User: Which surface of the target does this antibody Fv cover? The target is an MqsR family toxin from a Lactobacillaceae type II toxin-antitoxin system.

Target: MVNDIEIGMTLARLQTWVARDSFSVVDRQAKHAQAPNRSLIKLAVRDMLKTDFVRKDVDRDRPAEFVWIFITKYGDYYYIKFKFVTGPIKVKFISFHLARK

Starting Fv: VH: QVQLQQSGPEDVKPGASVKISCKASGYSFTGPKIEYNWVKQSPGKGLEWLAHILGLVYDDYNPSLKSRATLTVDKSSSTVYLELRSLTSEDSSVYYCARTDYSSDIYGMDYWGQGTTVTVSS VL: DIVMTQTPSSLPVSLGDQASISCRSSQSLQYNEDDYLLEWYLQKPGQSPKLLIYKASNRASGVPDRFSGSGSGTDFTLKISRVEAEDLGIYYCFQNIQRLRTFGAGTKLELK

Modelled complex:
């Protein structure tokens, strides 16, 4: 299990960079929903909680790196999958989509 | 006690589709950290992980399915469905559903359905 | 893709024997300092698979203490201290550290 301190540090790091607009979104369609706009992403990420953490996965292409998975309620539930990257943009959202109704 | 009840056996012809159900009881079906997995067992080939749906929000698939599968959910009946399309004889197998609960420290598939036999005969 | 290699493929035993089954992964299954995402499943004849061991060494609920899991990194072992008739079946190791989850090919525990 990823411990509570690591989850908290990861979430704070994510929230810091997203608040600074230092993120990109992979433009893949969610099954039922359009990708959220950047304003919605910033608000949803601001309100994320440590208890929204689900798991991390080892990155397929870079085994020393992890991809982080949260499911957060912002109205309905959002599936949020991201990693930290090097460069001028610090966060890459691999998935950010709403559950289909 | 958590139980997963699957639909009965299917005999189908090549090119057809099948939709297998997995009905959950005994716990909340819709928990955000609940994952339903599908596992295939071919004669003589052991087990293969096929797909999952996490928190009823995110579904993902083994590339071996070649985009021929879709997971769907009916919340009112606490049921997950696996649809397989364009079936061939290689799809003749037993299909299991299994549950993982990430809110526990286990991270394993701790409850399994009884399996559904699909036979594709030409 | 992570390849899971089990040995042996078949393990003939007498009741009361010790049994040992090996699982090797093509890359590390380390999740954090303490945990490896390696599981063992038993499928008895005519039954669904059942979780025996999670995170390499922890017994699932209701699993007798004659079962023990060990290992780290890429090398893992399941041991049965005294085989009973109810232990016969096919044992599978499994990793879920990546998006694409994979099973080993299985080890059939059977009577001589």
């Amino acid at each position: 299990m990823v411990n509570d301190i690591e989850i908290g540090m990861t979430l704070a790091r994510l929230q810091t960079w997203v608040a600074r607009d230092s993120f990109s979104v992979v433009d893949r369609q969610a099954k039922h929903a359009q990708a959220p706009n950047r304003s919605l992403i910033k608000l949803a990420v601001r309100d994320m909680l440590k208890t929204d953490f689900v798991r991390k996965d080892v990155d397929r292409d870079r085994p020393a790196e992890f991809v982080w998975i949260f499911i957060t309620k912002y109205g309905d539930y959002y599936y949020i999958k991201f990693k930290f990257v090097t460069g001028p943009i610090k966060v890459k959202f691999i998935s950010f989509h709403l559950a289909r109704k | 006690q958590v139980q997963l009840q699957q639909s009965g056996p299917e005999d189908v012809k090549p090119g057809a589709s099948v939709k297998i159900s997995c009905k959950a009881s005994g716990y909340s079906f819709t928990g955000p950290k609940i994952e339903y997995n599908w596992v295939k067992q071919s004669p003589g080939k052991g087990l293969e992980w096929l797909a999952h749906i996490l928190g009823l929000v995110y579904d993902d698939y083994n590339p071996s399915l070649k985009s021929r599968a879709t997971l769907t959910v009916d919340k009112s009946s606490s049921t997950v469905y696996l649809e397989l399309r364009s079936l061939t004889s290689e799809d003749s197998s037993v299909y299991y559903c299994a549950r993982t609960d990430y809110s526990s420290d286990i991270y394993g598939m701790d409850y399994w359905g009884q399996g559904t036999t699909v036979t594709v005969s030409s | 893709d992570i390849v899971m290699t089990q040995t042996p493929s078949s393990l003939p035993v007498s009741l009361g024997d010790q049994a040992s089954i090996s699982c090797r992964s093509s890359q590390s299954l380390q999740y954090n300092e303490d945990d490896y995402l390696l599981e063992w499943y038993l499928q008895k004849p005519g039954q669904s698979p059942k979780l025996l061991i999670y995170k390499a060494s922890n017994r699932a609920s209701g699993v007798p203490d004659r079962f023990s899991g060990s290992g780290s990194g890429t090398d893992f072992t399941l041991k049965i201290s005294r085989v009973e008739a109810e232990d016969l079946g096919i044992y599978y190791c499994f990793q879920n550290i990546q998006r694409l989850r994979t099973f080993g090919a299985g080890t059939k525990l059977e009577l001589k």

Reply: It covers the N-terminus and neighboring strands and loops, including the stretch from T51 to V58 and a hydrophobic patch around I71, Y77 and Y79. The structures and binding effects are all computed, not measured, and may be mistaken.

Binder residues carry H: or L: for heavy or light chain, numbered sequentially along each; unprefixed residues are the target's. Each design is built on and compared with the reference, the best so far.

User: Does L:R99L/L:L100P make this a weaker binder?

Reply: Not weaker; it is predicted to be stronger, and becomes the reference. Both new CDR-L3 residues only graze the target, but their neighbors engage: L:Q98 hydrogen-bonds to the D59 backbone and packs against R60, while L:R101 forms a salt bridge with D57. Proline may steady the loop, and losing an arginine may ease its approach to R60 and K81.

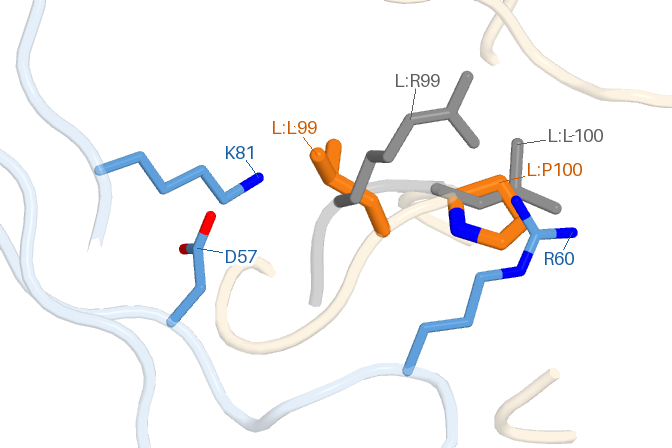
L:R99L/L:L100P beside D57, R60 and K81, with old side chains gray, new ones orange and target residues blue. The close-ups each come from a single predicted structure, whose polar contacts are dashed; the text counts only contacts that most of the models share.

User: Quick check on H:L54F/L:Y31E/L:L37R: gain, loss, or wash?

Reply: A large predicted loss. H:F54 keeps the leucine's contacts and adds R55, but L:E31 drops the tyrosine's side-chain hydrogen bond to the K56 backbone. L:R37 also brings positive charge close to R55. Either light-chain mutation could plausibly account for the drop.

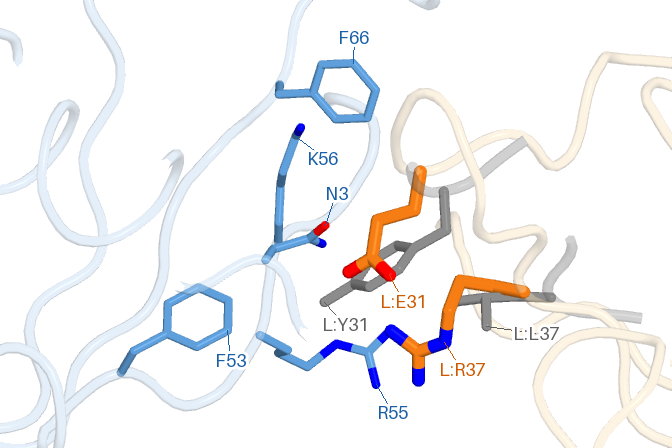
L:Y31E/L:L37R with N3, F53, R55, K56 and F66.

User: Does H:Y107F/L:P100D tend to improve or spoil binding?

Reply: It tends to spoil it, by prediction. H:F107 rests against R55 but lacks the hydroxyl that bonded to the V54 backbone. L:D100 gains a salt bridge with R60, yet L:Q98 loses D59 and R60, and L:R101 loses D57. That fits the idea that proline organizes this loop.

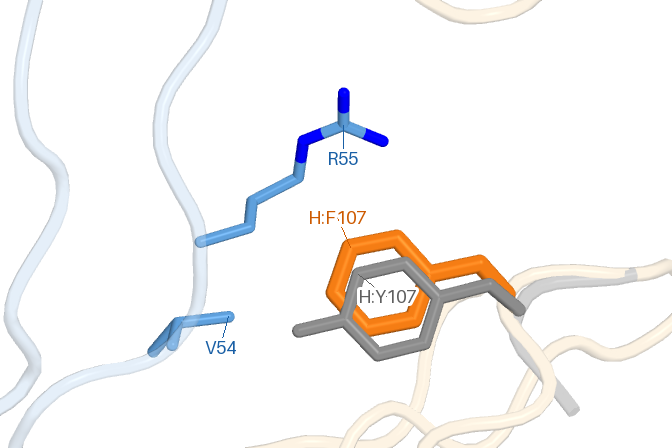
H:Y107F beside V54 and R55.

User: Would H:P32V/H:Y58H tighten or loosen the grip?

Reply: Tighten it, the prediction says, so this becomes the reference. In CDR-H1, H:V32 packs against I71 and Y77, where the reference's proline only brushed I71. In CDR-H2, H:H58 keeps the contact with Y79 and adds packing and a hydrogen bond to H97. H:L54 also reaches I71. Either mutation, or both, may be responsible.

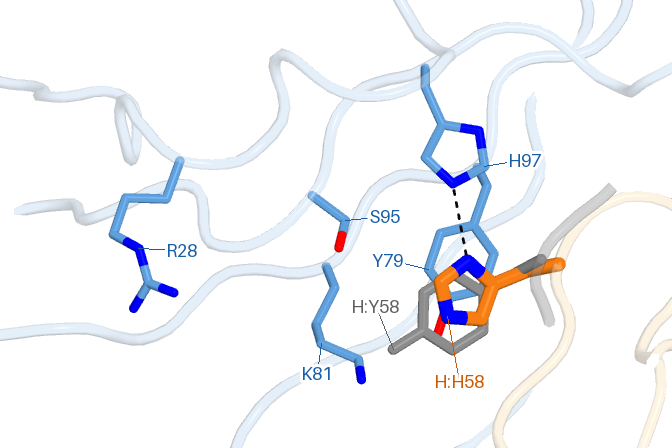
H:Y58H with R28, Y79, K81, S95 and H97.

User: Is H:I53L/H:D60V/L:I97R a weaker binder?

Reply: Yes, much weaker in the prediction. Neither heavy-chain position had much target contact. L:R97 still touches V58 but loses the backbone-to-backbone hydrogen bond with it, and L:Q98 lets go of V58 and D59. CDR-L3 seems to slip out of place, though indirect heavy-chain effects remain possible.

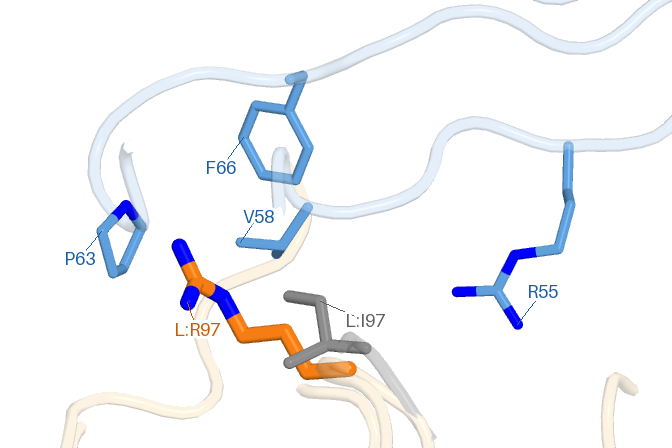
L:I97R with R55, V58, P63 and F66.

User: H:H58I/L:N96Y: gain, loss, or wash?

Reply: A large computed loss. H:I58 retains Y79 but gives up H97. L:Y96 keeps its backbone hydrogen bond to R55, while the asparagine's side-chain bond disappears. A new salt bridge from H:D60 to K81 apparently cannot make up for these.

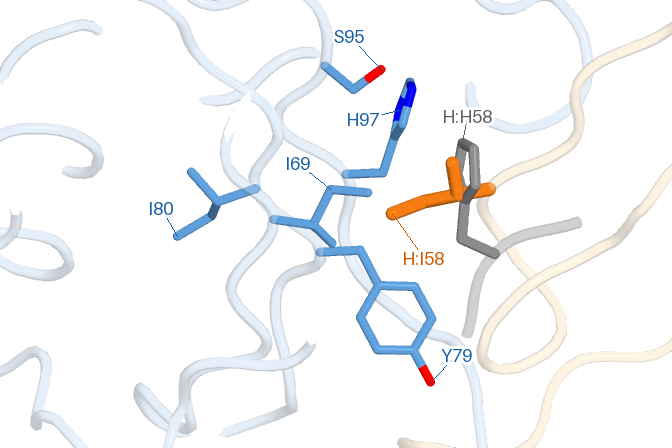
H:H58I with I69, Y79, I80, S95 and H97.

User: Should H:V32M/L:Y31I/L:R101A improve or spoil binding?

Reply: It is expected to spoil it badly. H:M32 covers the same residues as valine. L:I31 adds packing against D57 and F66, but its side chain cannot bond to the K56 backbone. L:A101 abandons the D57 salt bridge, and L:N96 loses one bond to R55. These polar links seem worth more than the extra packing.

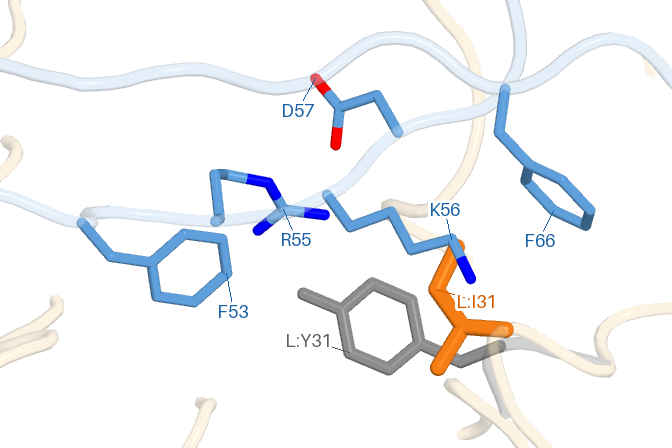
L:Y31I with F53, R55, K56, D57 and F66.

User: Does H:G55Q/L:Q98M/L:R101Q tighten or loosen the grip?

Reply: It loosens the modelled grip greatly. L:M98 preserves packing but not the hydrogen bond to D59, and L:Q101 loses D57, although it removes a like charge near R55. H:Q55 reaches I71 while H:V32 and H:V57 lose packing, suggesting that a side chain in place of glycine crowds the patch.

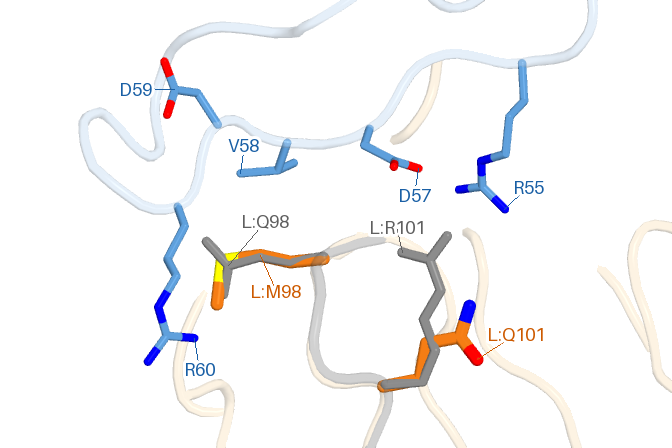
L:Q98M/L:R101Q with R55, D57, V58, D59 and R60.

User: Does H:Y102K/L:N96S/L:L99M weaken the binder?

Reply: Yes, it is predicted to be far weaker. In CDR-H3, H:K102 still lies against V54 and R55 but swaps a hydrogen bond to R55 for a nearby like charge. L:S96 loses its side-chain bond to that arginine too, and L:M99 loses a backbone bond to R60. R55 probably prefers hydrogen-bond acceptors to another cation.

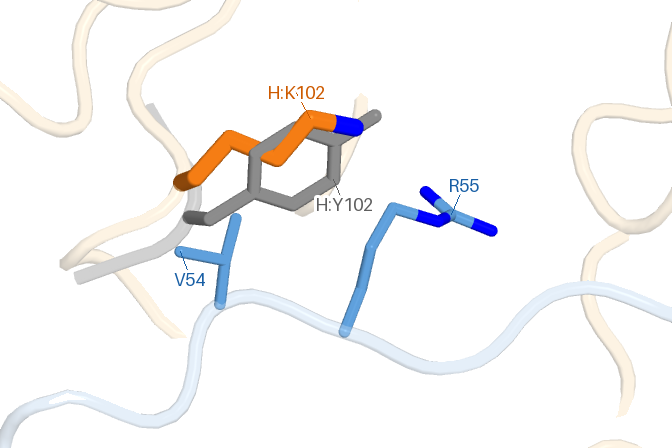
H:Y102K beside V54 and R55.

User: And H:L54W/L:N96Q/L:R101K: gain, loss, or wash?

Reply: A large predicted loss. The old residues contacted V54, I71, R55 and D57, but this design has no reliable bound arrangement, so its contacts cannot explain the result. Tryptophan may be too bulky, or the light-chain polar bonds may need exact geometry.

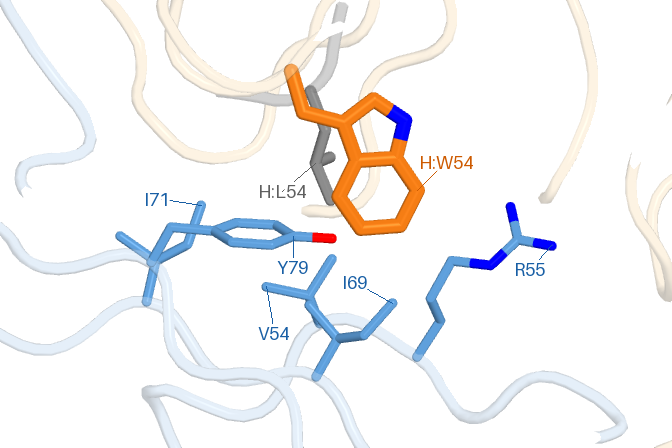
H:L54W with V54, R55, I69, I71 and Y79.

User: Is H:K33L/H:L54M/H:Y102L likely to improve or spoil binding?

Reply: Spoil it, according to the prediction. H:M54 keeps the same contacts. H:L33 trades lysine's hydrogen bonds to the T51 and F53 backbone for packing on V54, while H:L102 only skims V54 and R55. Hydrophobic side chains appear to be poor replacements along this polar stretch.

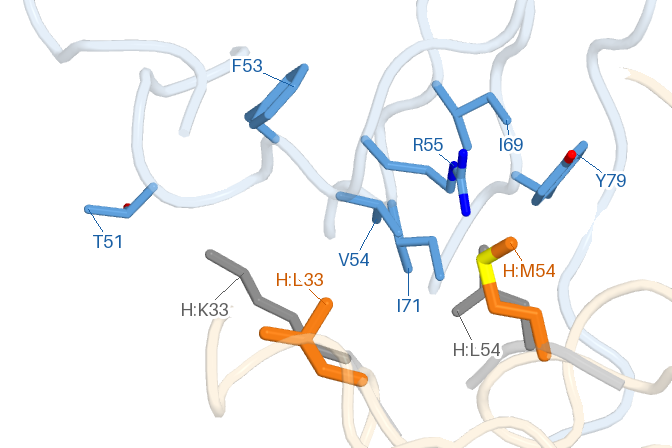
H:L54M/H:K33L with T51, F53, V54, R55, I69, I71 and Y79.

User: Would H:T30S/H:V57I/H:D60E tighten or loosen the grip?

Reply: It is predicted to tighten it, and becomes the reference. H:I57, one carbon larger, adds Y77 to its contacts with I71, Y79 and A99. H:E60 forms a salt bridge with K81 that the reference's shorter aspartate lacked. H:S30, like the threonine, makes no lasting contact. The first two are the likelier contributors, though neither is tested alone.

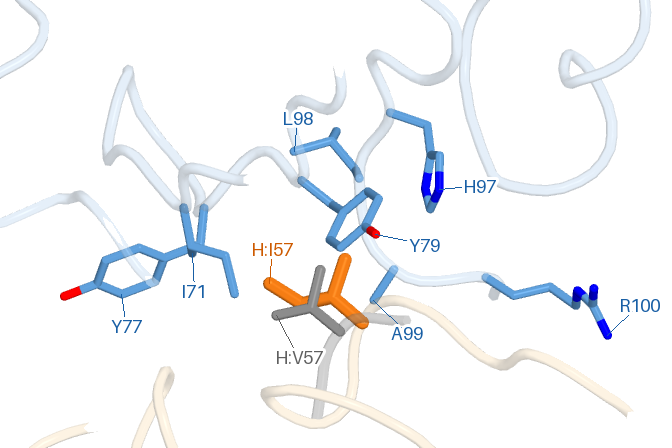
H:V57I with I71, Y77, Y79, H97, L98, A99 and R100.

User: Does H:S104E/L:D35F give a weaker binder?

Reply: Not weaker, just about equivalent in the prediction, so the reference stays. H:S104 and its replacement both sit clear of the target. L:F35 loses the hydrogen bond to the M1 backbone and only grazes N3, and H:Y107 loses its bond to V54. A new salt bridge from H:E60 to R60 may compensate.

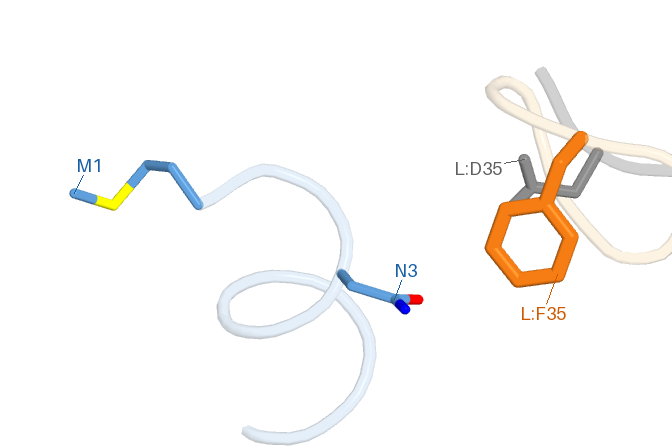
L:D35F beside M1 and N3.

User: H:H58V/L:I97A: gain, loss, or wash?

Reply: A large modelled loss. H:V58 keeps Y79 but forfeits H97, as isoleucine did. L:A97 retains the backbone bond to V58 but no longer packs against it, presumably being too short. Their separate costs are unknown.

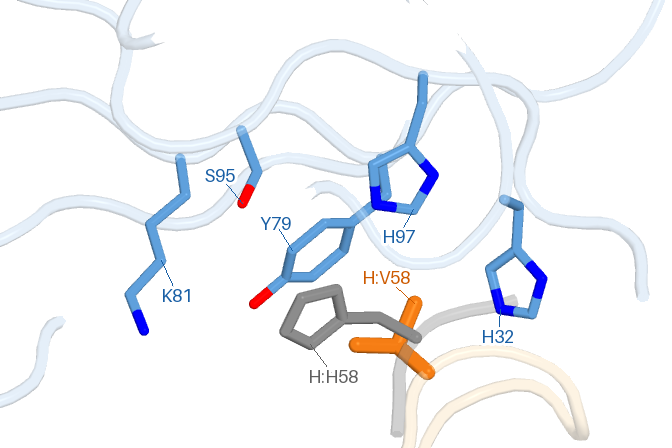
H:H58V with the target's H32, Y79, K81, S95 and H97.

User: Does H:H58P/L:Y31F tend to improve or spoil binding?

Reply: It is predicted to spoil it severely. H:P58 loses both Y79 and H97, and CDR-H2 seems to shift: H:D59 gains Y79 and K81, but H:L54 and H:I57 leave I71. L:F31 still packs against V2 and K56, yet loses M1 and the hydroxyl's bond to the K56 backbone.

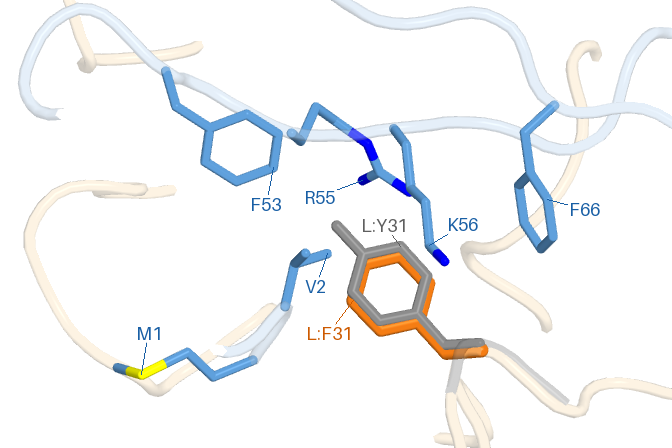
L:Y31F with M1, V2, F53, R55, K56 and F66.

User: Which design comes out best overall?

Reply: The one carrying H:T30S/H:P32V/H:V57I/H:Y58H/H:D60E and L:R99L/L:L100P. It is predicted to bind far better than the start, with a confidently modelled interface.

Final Fv: VH: QVQLQQSGPEDVKPGASVKISCKASGYSFSGVKIEYNWVKQSPGKGLEWLAHILGLIHDEYNPSLKSRATLTVDKSSSTVYLELRSLTSEDSSVYYCARTDYSSDIYGMDYWGQGTTVTVSS VL: DIVMTQTPSSLPVSLGDQASISCRSSQSLQYNEDDYLLEWYLQKPGQSPKLLIYKASNRASGVPDRFSGSGSGTDFTLKISRVEAEDLGIYYCFQNIQLPRTFGAGTKLELK

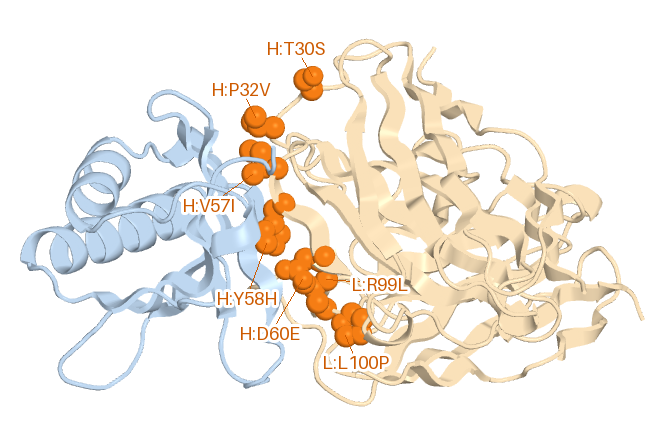
The final complex, with the target pale blue, the binder pale orange and side chains that differ from the start as orange spheres.

User: What does this target want from a binder?

Reply: The predictions favor moderately sized aliphatic residues at H:V32, H:L54 and H:I57 over the I71, Y77 and Y79 patch. Around it, they favor H:H58 for hydrogen bonding to H97, and the acidic H:D59 and H:E60 facing R100 and K81.

From T51 to D59, they favor well-placed polar partners: H:K33, L:Y31 and L:Q98 for the target's backbone, H:Y102 and L:N96 for R55, and L:R101 for D57. L:I97 supplies both packing and a backbone bond at V58, in a loop that L:P100 may steady.

They argue against adding positive charge near R55, trading these hydrogen bonds for hydrophobic contact, and putting bulky residues at H:L54 or H:G55. Because every design combines mutations, each single-position preference remains an inference.